Researcher: The target is molybdenum cofactor guanylyltransferase from Sphingomonadaceae.

Target sequence: MRILVLAGGEGRRIGGLKPQRLLGGESLLDRALRFARAWSDEVEVADGGSDAPGIGGPLGAVAGALAKGGDFLTIACDMPFLPHDLAERLARTEAAAALAESGGRLHPVCALWRARAADGLAAYLATGRRSLHGFAEAVGYEAVEWGTDPVDAFFNINDEDDLARAEAMLSNAL

Starting minibinder: MSPEDLRKVKRLARDFVEDNAIGVDPEDYFEHFVADLLFLLRKRGFDVTEEEVREIAREAVDEYKRRR

The two are predicted to dock like this:
């Protein structure tokens, strides 16, 4: 199964290039790649260069991957504590898309996309919408829930406070 | 819109922008955010106008940019 690491584009993240920010001495991107490579030999970074032309954002990366055929998993590099059973549990679904969920919130950037999801892309784009959640709704999705106790495995890093919290979580489990 | 509904709508908009701004300049995609939020909020049963959604999206994008 292919894995697509959503690293984002240029320059509007913590200190510029968010995938290069360090957590426990390891870049967020390198950490995400290490996790993905435990599940697959076929790992690609989506950094804007391979996105489908004219779409952009996370949907642009998904559209580019759909054009290659086959099923694939997306993960975000700003979620440093992803659960080790992510791929296995998402793969147990049969829907065109399987989205991770925790704490009552869907995480469309952590999802399994089946090849047949491509059949709904042109119609979805014609609506003027571009969200991943909206695309998942358009093709049919199933949510797979993880608990948040003792921690939310889908915790994401958006700013310096989040990074500080992630460093604390890495060193002592609080 | 009631104050309670407005709080819920603003939280949904904040979460929406966080999930969908990866790899884009949120100003370039502003109209797509408005279109998506309008659809999402109406599907959830909120009685919103496009003008209201545009203002909510503006605030969410501005907050997103301030946190970065």
């Amino acid at each position: 199964m292919r894995i697509l690491v959503l690293a984002g584009g240029e320059g509007r993240r913590i200190g510029g290039l968010k995938p290069q920010r360090l957590l426990g001495g390891e870049s967020l991107l390198d950490r995400a790649l290490r996790f993905a490579r435990a599940w697959s030999d076929e790992v690609e970074v989506a950094d804007g260069g391979s996105d489908a032309p004219g779409i952009g954002g996370p949907l642009g990366a998904v559209a580019g991957a759909l054009a290659k055929g086959g099923d694939f998993l997306t993960i975000a590099c700003d979620m440093p504590f992803l659960p080790h059973d992510l791929a296995e549990r998402l793969a147990r679904t049969e829907a065109a898309a399987a989205l991770a969920e925790s704490g009552g919130r869907l995480h469309p950037v952590c999802a399994l996309w089946r090849a047949r999801a491509a059949d709904g892309l042109a119609a979805y784009l014609a609506t003027g919408r571009r969200s991943l959640h909206g695309f998942a709704e358009a093709v049919g999705y199933e949510a797979v829930e993880w608990g948040t106790d003792p921690v939310d495995a889908f915790f994401n890093i958006n700013d310096e406070d989040d990074l500080a919290r992630a460093e604390a979580m890495l060193s002592n489990a609080l | 819109m009631s104050p309670e509904d407005l709080r819920k709508v603003k939280r949904l908009a904040r979460d929406f922008v966080e999930d969908n701004a990866i790899g884009v300049d949120p100003e370039d995609y502003f109209e797509h955010f408005v279109a998506d939020l309008l659809f999402l909020l109406r599907k959830r049963g909120f009685d919103v106008t496009e003008e209201e959604v545009r203002e909510i999206a503006r605030e969410a994008v501005d907050e997103y940019k301030r946190r970065r």

Nothing here is measured: every structure and every effect on binding is a computed prediction.

Is the I22D variant predicted to bind worse than the starting design, our first parent?

Modeller: Yes, worse. Ile22, in the loop after the binder's first helix, rests against the target's Pro58. With aspartate there, no reliable bound arrangement emerges, perhaps because a charge is poorly suited to a nonpolar proline ring. Ile22 stays.

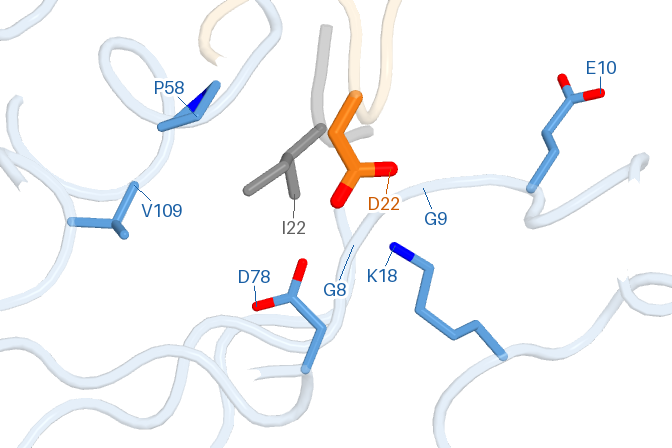
I22D near the target's Gly8, Pro58 and Val109, with the old side chain gray, the new one orange and target residues blue. The close-ups each come from a single predicted structure, whose polar contacts are dashed; the discussion ignores those that don't recur across predictions.

Researcher: Would you label E18M a gain, a loss or neutral?

Modeller: Neutral, as modelled. Glu18, on the binder's first helix, forms a salt bridge with the target's Arg105, whereas methionine only grazes the target's Asn158. The binder's Arg67 also loses its bridge to the target's Asp162. Neither pairing seems essential, and the parent stands.

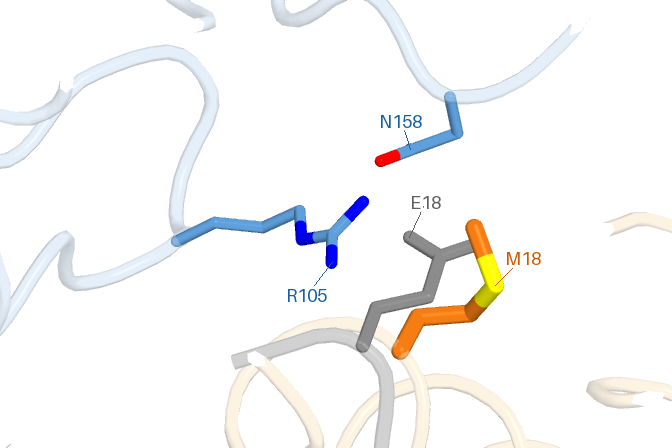
E18M with the target's Arg105 and Asn158.

Researcher: After F16L/I22T/V24P/R44S, does predicted binding go down?

Modeller: Yes, it goes down, and the binder cannot be placed with confidence. In the parent, Phe16 on the first helix lies against the target's Ser131, and Ile22 against its Pro58. The binder's loop residue Val24 and second-helix Arg44 only brush the target. Shrinking the side chains at 16 and 22 could weaken packing, and proline could reshape the loop, but the causes cannot be separated. None is kept.

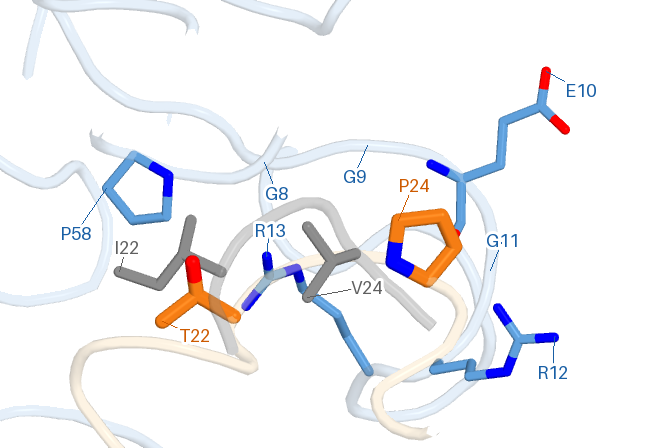
I22T and V24P, overlaid on the parent's pose, near the target's Gly8 to Arg13 and Pro58.

Researcher: Does L12F reduce binding?

Modeller: No, it greatly increases predicted binding. Neither leucine nor phenylalanine at this first-helix position touches the target steadily, so direct contact does not explain it. Elsewhere, the binder's Asp19 gains packing against the target's Val109, and its Lys43 against the target's Glu137. The larger ring may settle the binder's helices into a better fit. This design becomes the parent.

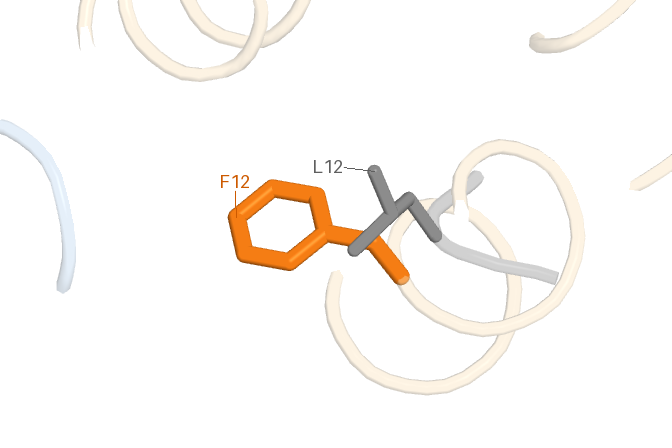
L12F, with no target residue close enough to be drawn.

Researcher: In short, what is the expected effect of F16Y?

Modeller: It is expected to diminish binding sharply. The parent's Phe16 sits against the target's Ser131 and His133, and with tyrosine no dependable complex is predicted. The only addition is a hydroxyl, which suggests the site lacks room or a hydrogen-bond partner for it. Phe16 stays.

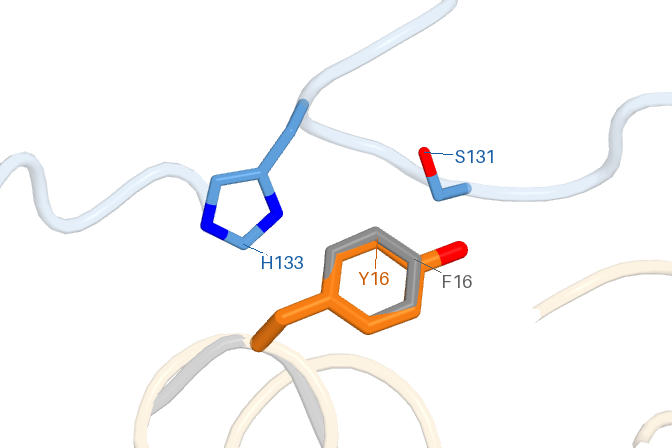
F16Y, overlaid on the parent's pose, beside the target's Ser131 and His133.

Researcher: What would you expect E18A to do to binding strength, if anything?

Modeller: Probably nothing. In this parent, Glu18 pairs with the target's Arg105 and hydrogen-bonds to its Asn156 and Asn158. Alanine gives up those bonds and hardly reaches the target. As with methionine, the loss is tolerated, possibly because water satisfies these polar groups about as well. The parent is unchanged.

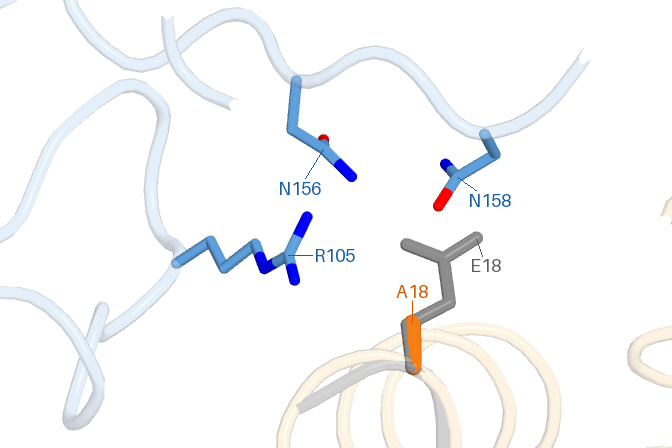
E18A with the target's Arg105, Asn156 and Asn158.

Researcher: Is the I22E variant predicted to bind worse than the parent?

Modeller: Yes, far worse. The binder's Ile22 now nestles against the target's Gly8 and Pro58, and glutamate leaves no trustworthy placement. Its extra length over aspartate does not help, so the likely problem is putting a carboxylate where nonpolar packing is needed. Isoleucine is retained.

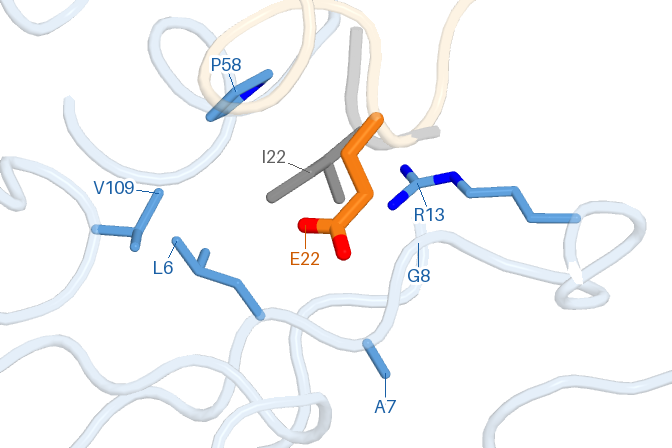
I22E, overlaid on the parent's pose, near the target's Leu6, Gly8, Pro58 and Val109.

Researcher: Gain, loss or neutral for N20G/F39W/L40M/K43R?

Modeller: A large predicted loss. Asn20, on the binder's first helix, packs against the target's Ser131 and hydrogen-bonds to its Leu132 backbone and His133. Glycine loses all of that. On the second helix, Trp39 still lies against the target's Arg129, Met40 keeps His133 but trades Glu137 for Gly134, and Arg43 scarcely meets Glu137, where lysine packed.

The binder's Arg44 gains bonds to the target's His133 and Glu137, while its Asp19 slips off Pro108. Losing Asn20 is a plausible cause, though no design isolates it. The set is dropped.

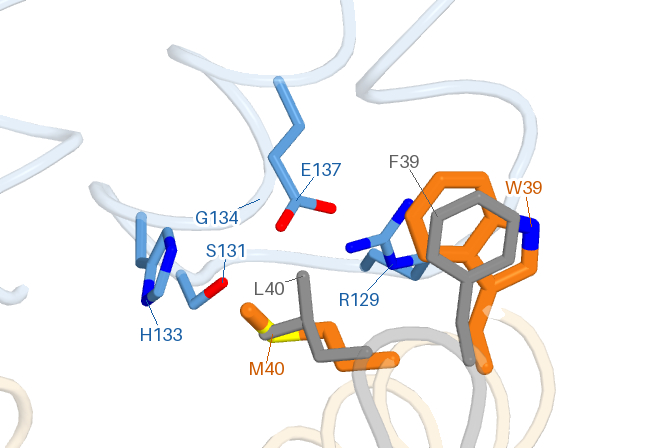
L40M and F39W with the target's Arg129, Ser131, His133, Gly134 and Glu137.

Researcher: After D19E, does predicted binding go down?

Modeller: Yes, a long way. Asp19, on the binder's first helix, forms a salt bridge with the target's Arg105 and fits against its Pro108, Val109 and His133. Glutamate keeps the bridge and Pro108 but loses Val109 and His133. The binder's Glu18 also loses its bonds to the target's Arg105 and Asn156, and Arg67 leaves Asn158, although Arg68 gains contact with Gly15. With the charge unchanged, the extra length seems to spoil a close fit. Asp19 stays.

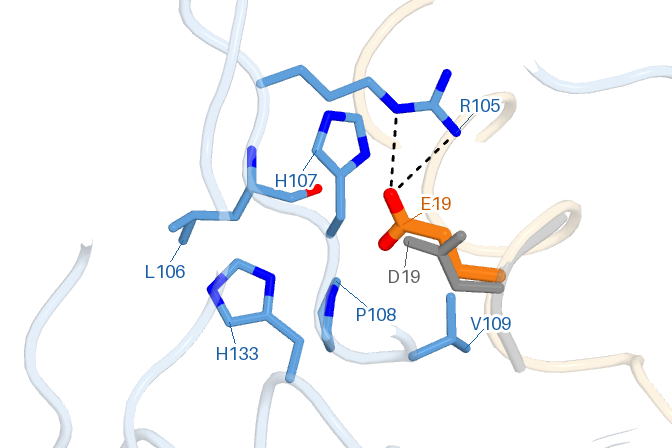
D19E with the target's Arg105, Pro108, Val109 and His133.

Researcher: Does R68H reduce binding?

Modeller: No, predicted binding holds. Arg68, the binder's last residue, only skims the target's Arg12, Arg13 and Asn158, while histidine settles against Asn158. The binder's Ile22 gains contact with the target's Leu6, but Glu18 and Arg67 lose the same contacts as with D19E. Those losses alone therefore seem unlikely to explain the D19E result. The parent stands.

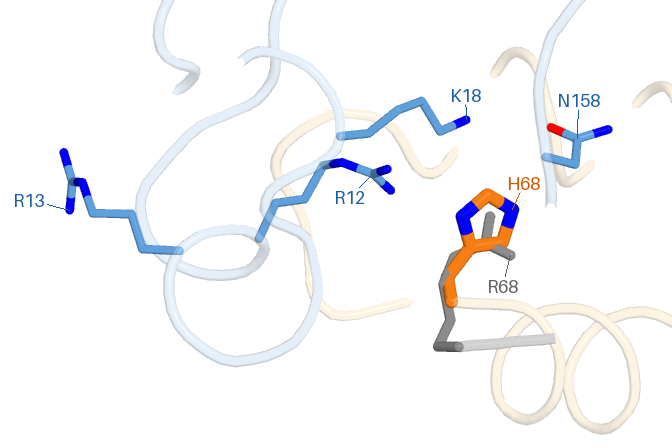
R68H with the target's Arg12, Arg13, Lys18 and Asn158.

Researcher: What is the expected effect of A35L?

Modeller: It is expected to enhance binding. Ala35, on the binder's second helix, falls just short of the target's Gly128 and Arg129. Leucine reaches far enough to pack against Gly128. Glycine leaves its backbone exposed, so a larger nonpolar neighbour plausibly fills the gap. This is the new parent.

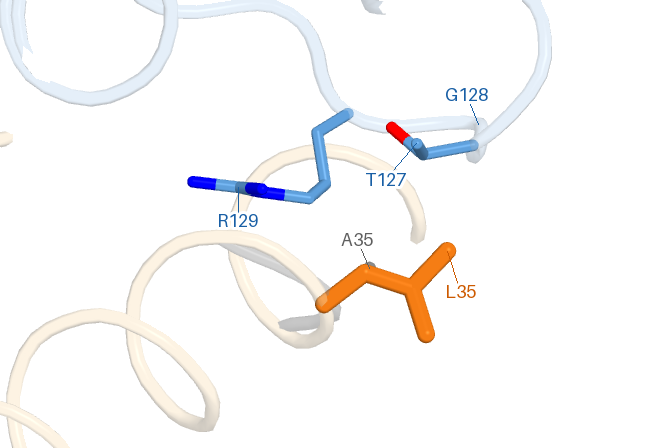
A35L with the target's Thr127, Gly128 and Arg129.

Researcher: What would you expect E18Q/H32P/F33W/R68H to do?

Modeller: Probably strengthen binding. On the binder's second helix, His32 hydrogen-bonds to the target's Gly128 backbone and leans on Arg130. Proline gives up that bond but packs against both Arg129 and Arg130. Phe33 hardly meets Arg130, whereas tryptophan, whose ring NH can donate a hydrogen bond, binds its backbone. The binder's Tyr29 also gains packing there.

Gln18 keeps a hydrogen bond to the target's Asn158 but gives up Arg105 and Asn156. His68 holds Asn158 as arginine does in this parent, without touching Arg13. Earlier single changes at 18 and 68 were neutral, which hints at the fit around Arg130, but no individual change can be credited. All four pass into the new parent.

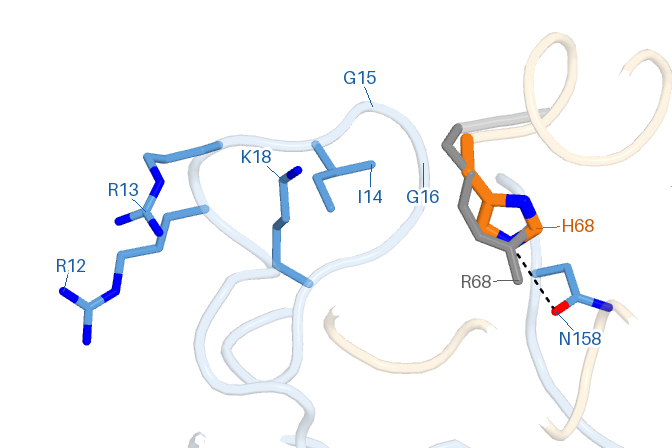
R68H with the target's Arg12 to Gly16, Lys18 and Asn158.

Researcher: Is the F16I/L35E/F39L/K43H variant predicted to bind worse than the parent?

Modeller: Yes, far worse, with no convincing bound structure. In the parent, the binder's Phe16 rests on the target's Ser131 and His133, Leu35 on Gly128, and Phe39 on Arg129 and Glu137, while Lys43 forms a salt bridge with Glu137. The changes remove both aromatic rings, put a charge at a packing position and replace lysine with a shorter, mostly uncharged residue. Any of these could be responsible, and none is kept.

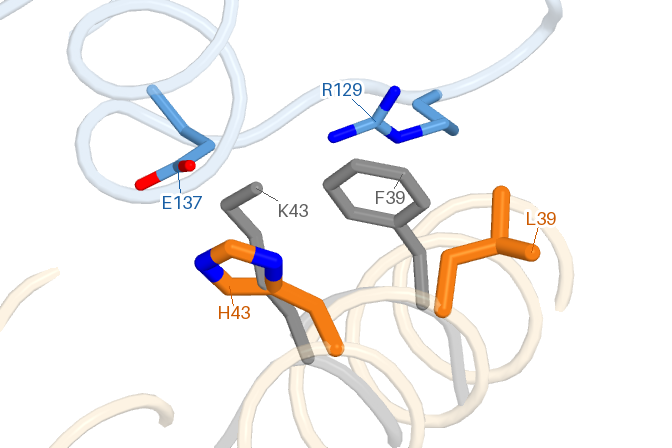
K43H and F39L, overlaid on the parent's pose, with the target's Arg129 and Glu137.

Researcher: Is H68Q a gain, a loss or neutral?

Modeller: Neutral, by prediction. The binder's His68 packs against and hydrogen-bonds to the target's Asn158, whereas glutamine makes only glancing contact with its Arg12 and Ile14. A chain end is often mobile, which may be why arginine, histidine and glutamine all serve. His68 remains.

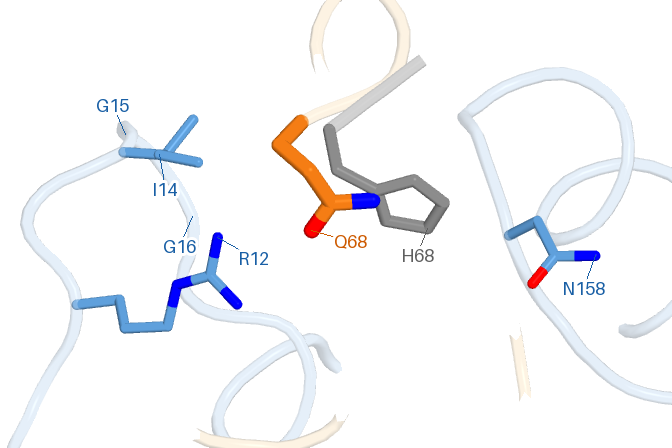
H68Q with the target's Arg12, Ile14 and Asn158.

Researcher: After D15E/Y29K/L40Y/R67K, does predicted binding go down?

Modeller: Yes, steeply. On the binder's first helix, Glu15 still touches the target's Arg105 but lacks aspartate's salt bridge. On the second, Lys29 bonds to the target's Ile55 backbone, giving up tyrosine's bond to Gly56 and its packing on Gly56 and Arg130. Tyr40 keeps the target's His133 but loses Gly134 and Glu137.

On the third helix, Lys67 loses arginine's bridges to the target's Asp159 and Asp162 and its packing on Asn158. The binder's His68 also stops packing there, though Phe12 gains contact with the target's His133. With so much disturbed, the blame cannot be assigned. The parent is kept.

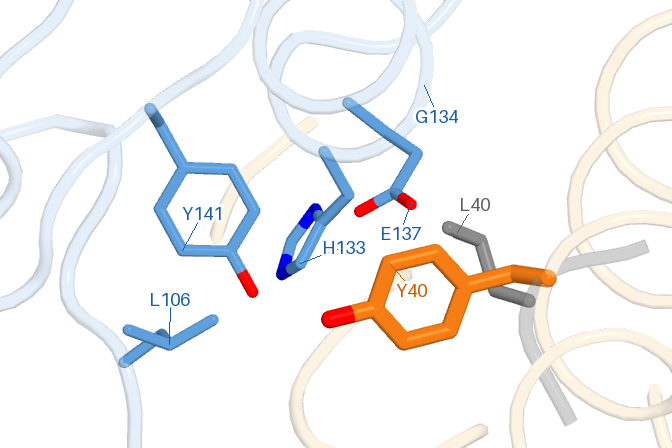
L40Y with the target's Leu106, His133, Gly134, Glu137 and Tyr141.

Researcher: Which design is best overall?

Modeller: The one carrying L12F/E18Q/H32P/F33W/A35L/R68H. It has a confidently modelled interface and is predicted to bind far better than the start.

Final sequence: MSPEDLRKVKRFARDFVQDNAIGVDPEDYFEPWVLDLLFLLRKRGFDVTEEEVREIAREAVDEYKRRH

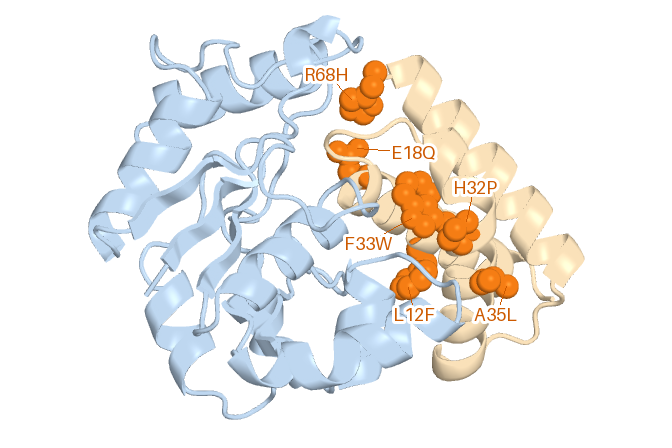
The final complex, with the target pale blue, the binder pale orange and side chains that differ from the start as orange spheres.

Researcher: What does this target want from a binder?

Modeller: The predictions favor close fit over simply having the right charge. Single changes support Phe16 against the target's Ser131 and His133, a short acidic Asp19 by its Arg105 and Val109, nonpolar Ile22 on its Pro58, and Leu35 over its Gly128. Phe12 helps greatly, apparently indirectly.

Support for the rest comes from grouped changes or contacts alone. The binder's Tyr29, Pro32 and Trp33 gather around the target's Arg130. Asp36, never varied, pairs with the target's Arg129 and hydrogen-bonds to Tyr124 and Ser131, while Asn20 bonds to the Leu132 backbone and His133. The binder's Phe39 and Leu40 supply nonpolar packing, and its Asp15, Lys43 and Arg67 complement the target's Arg105, Glu137 and Asp159/Asp162 respectively.

Binder positions 18 and 68 look tolerant. The predictions argue against an acid at 22, a hydroxyl on the ring at 16 and a longer acid at 19.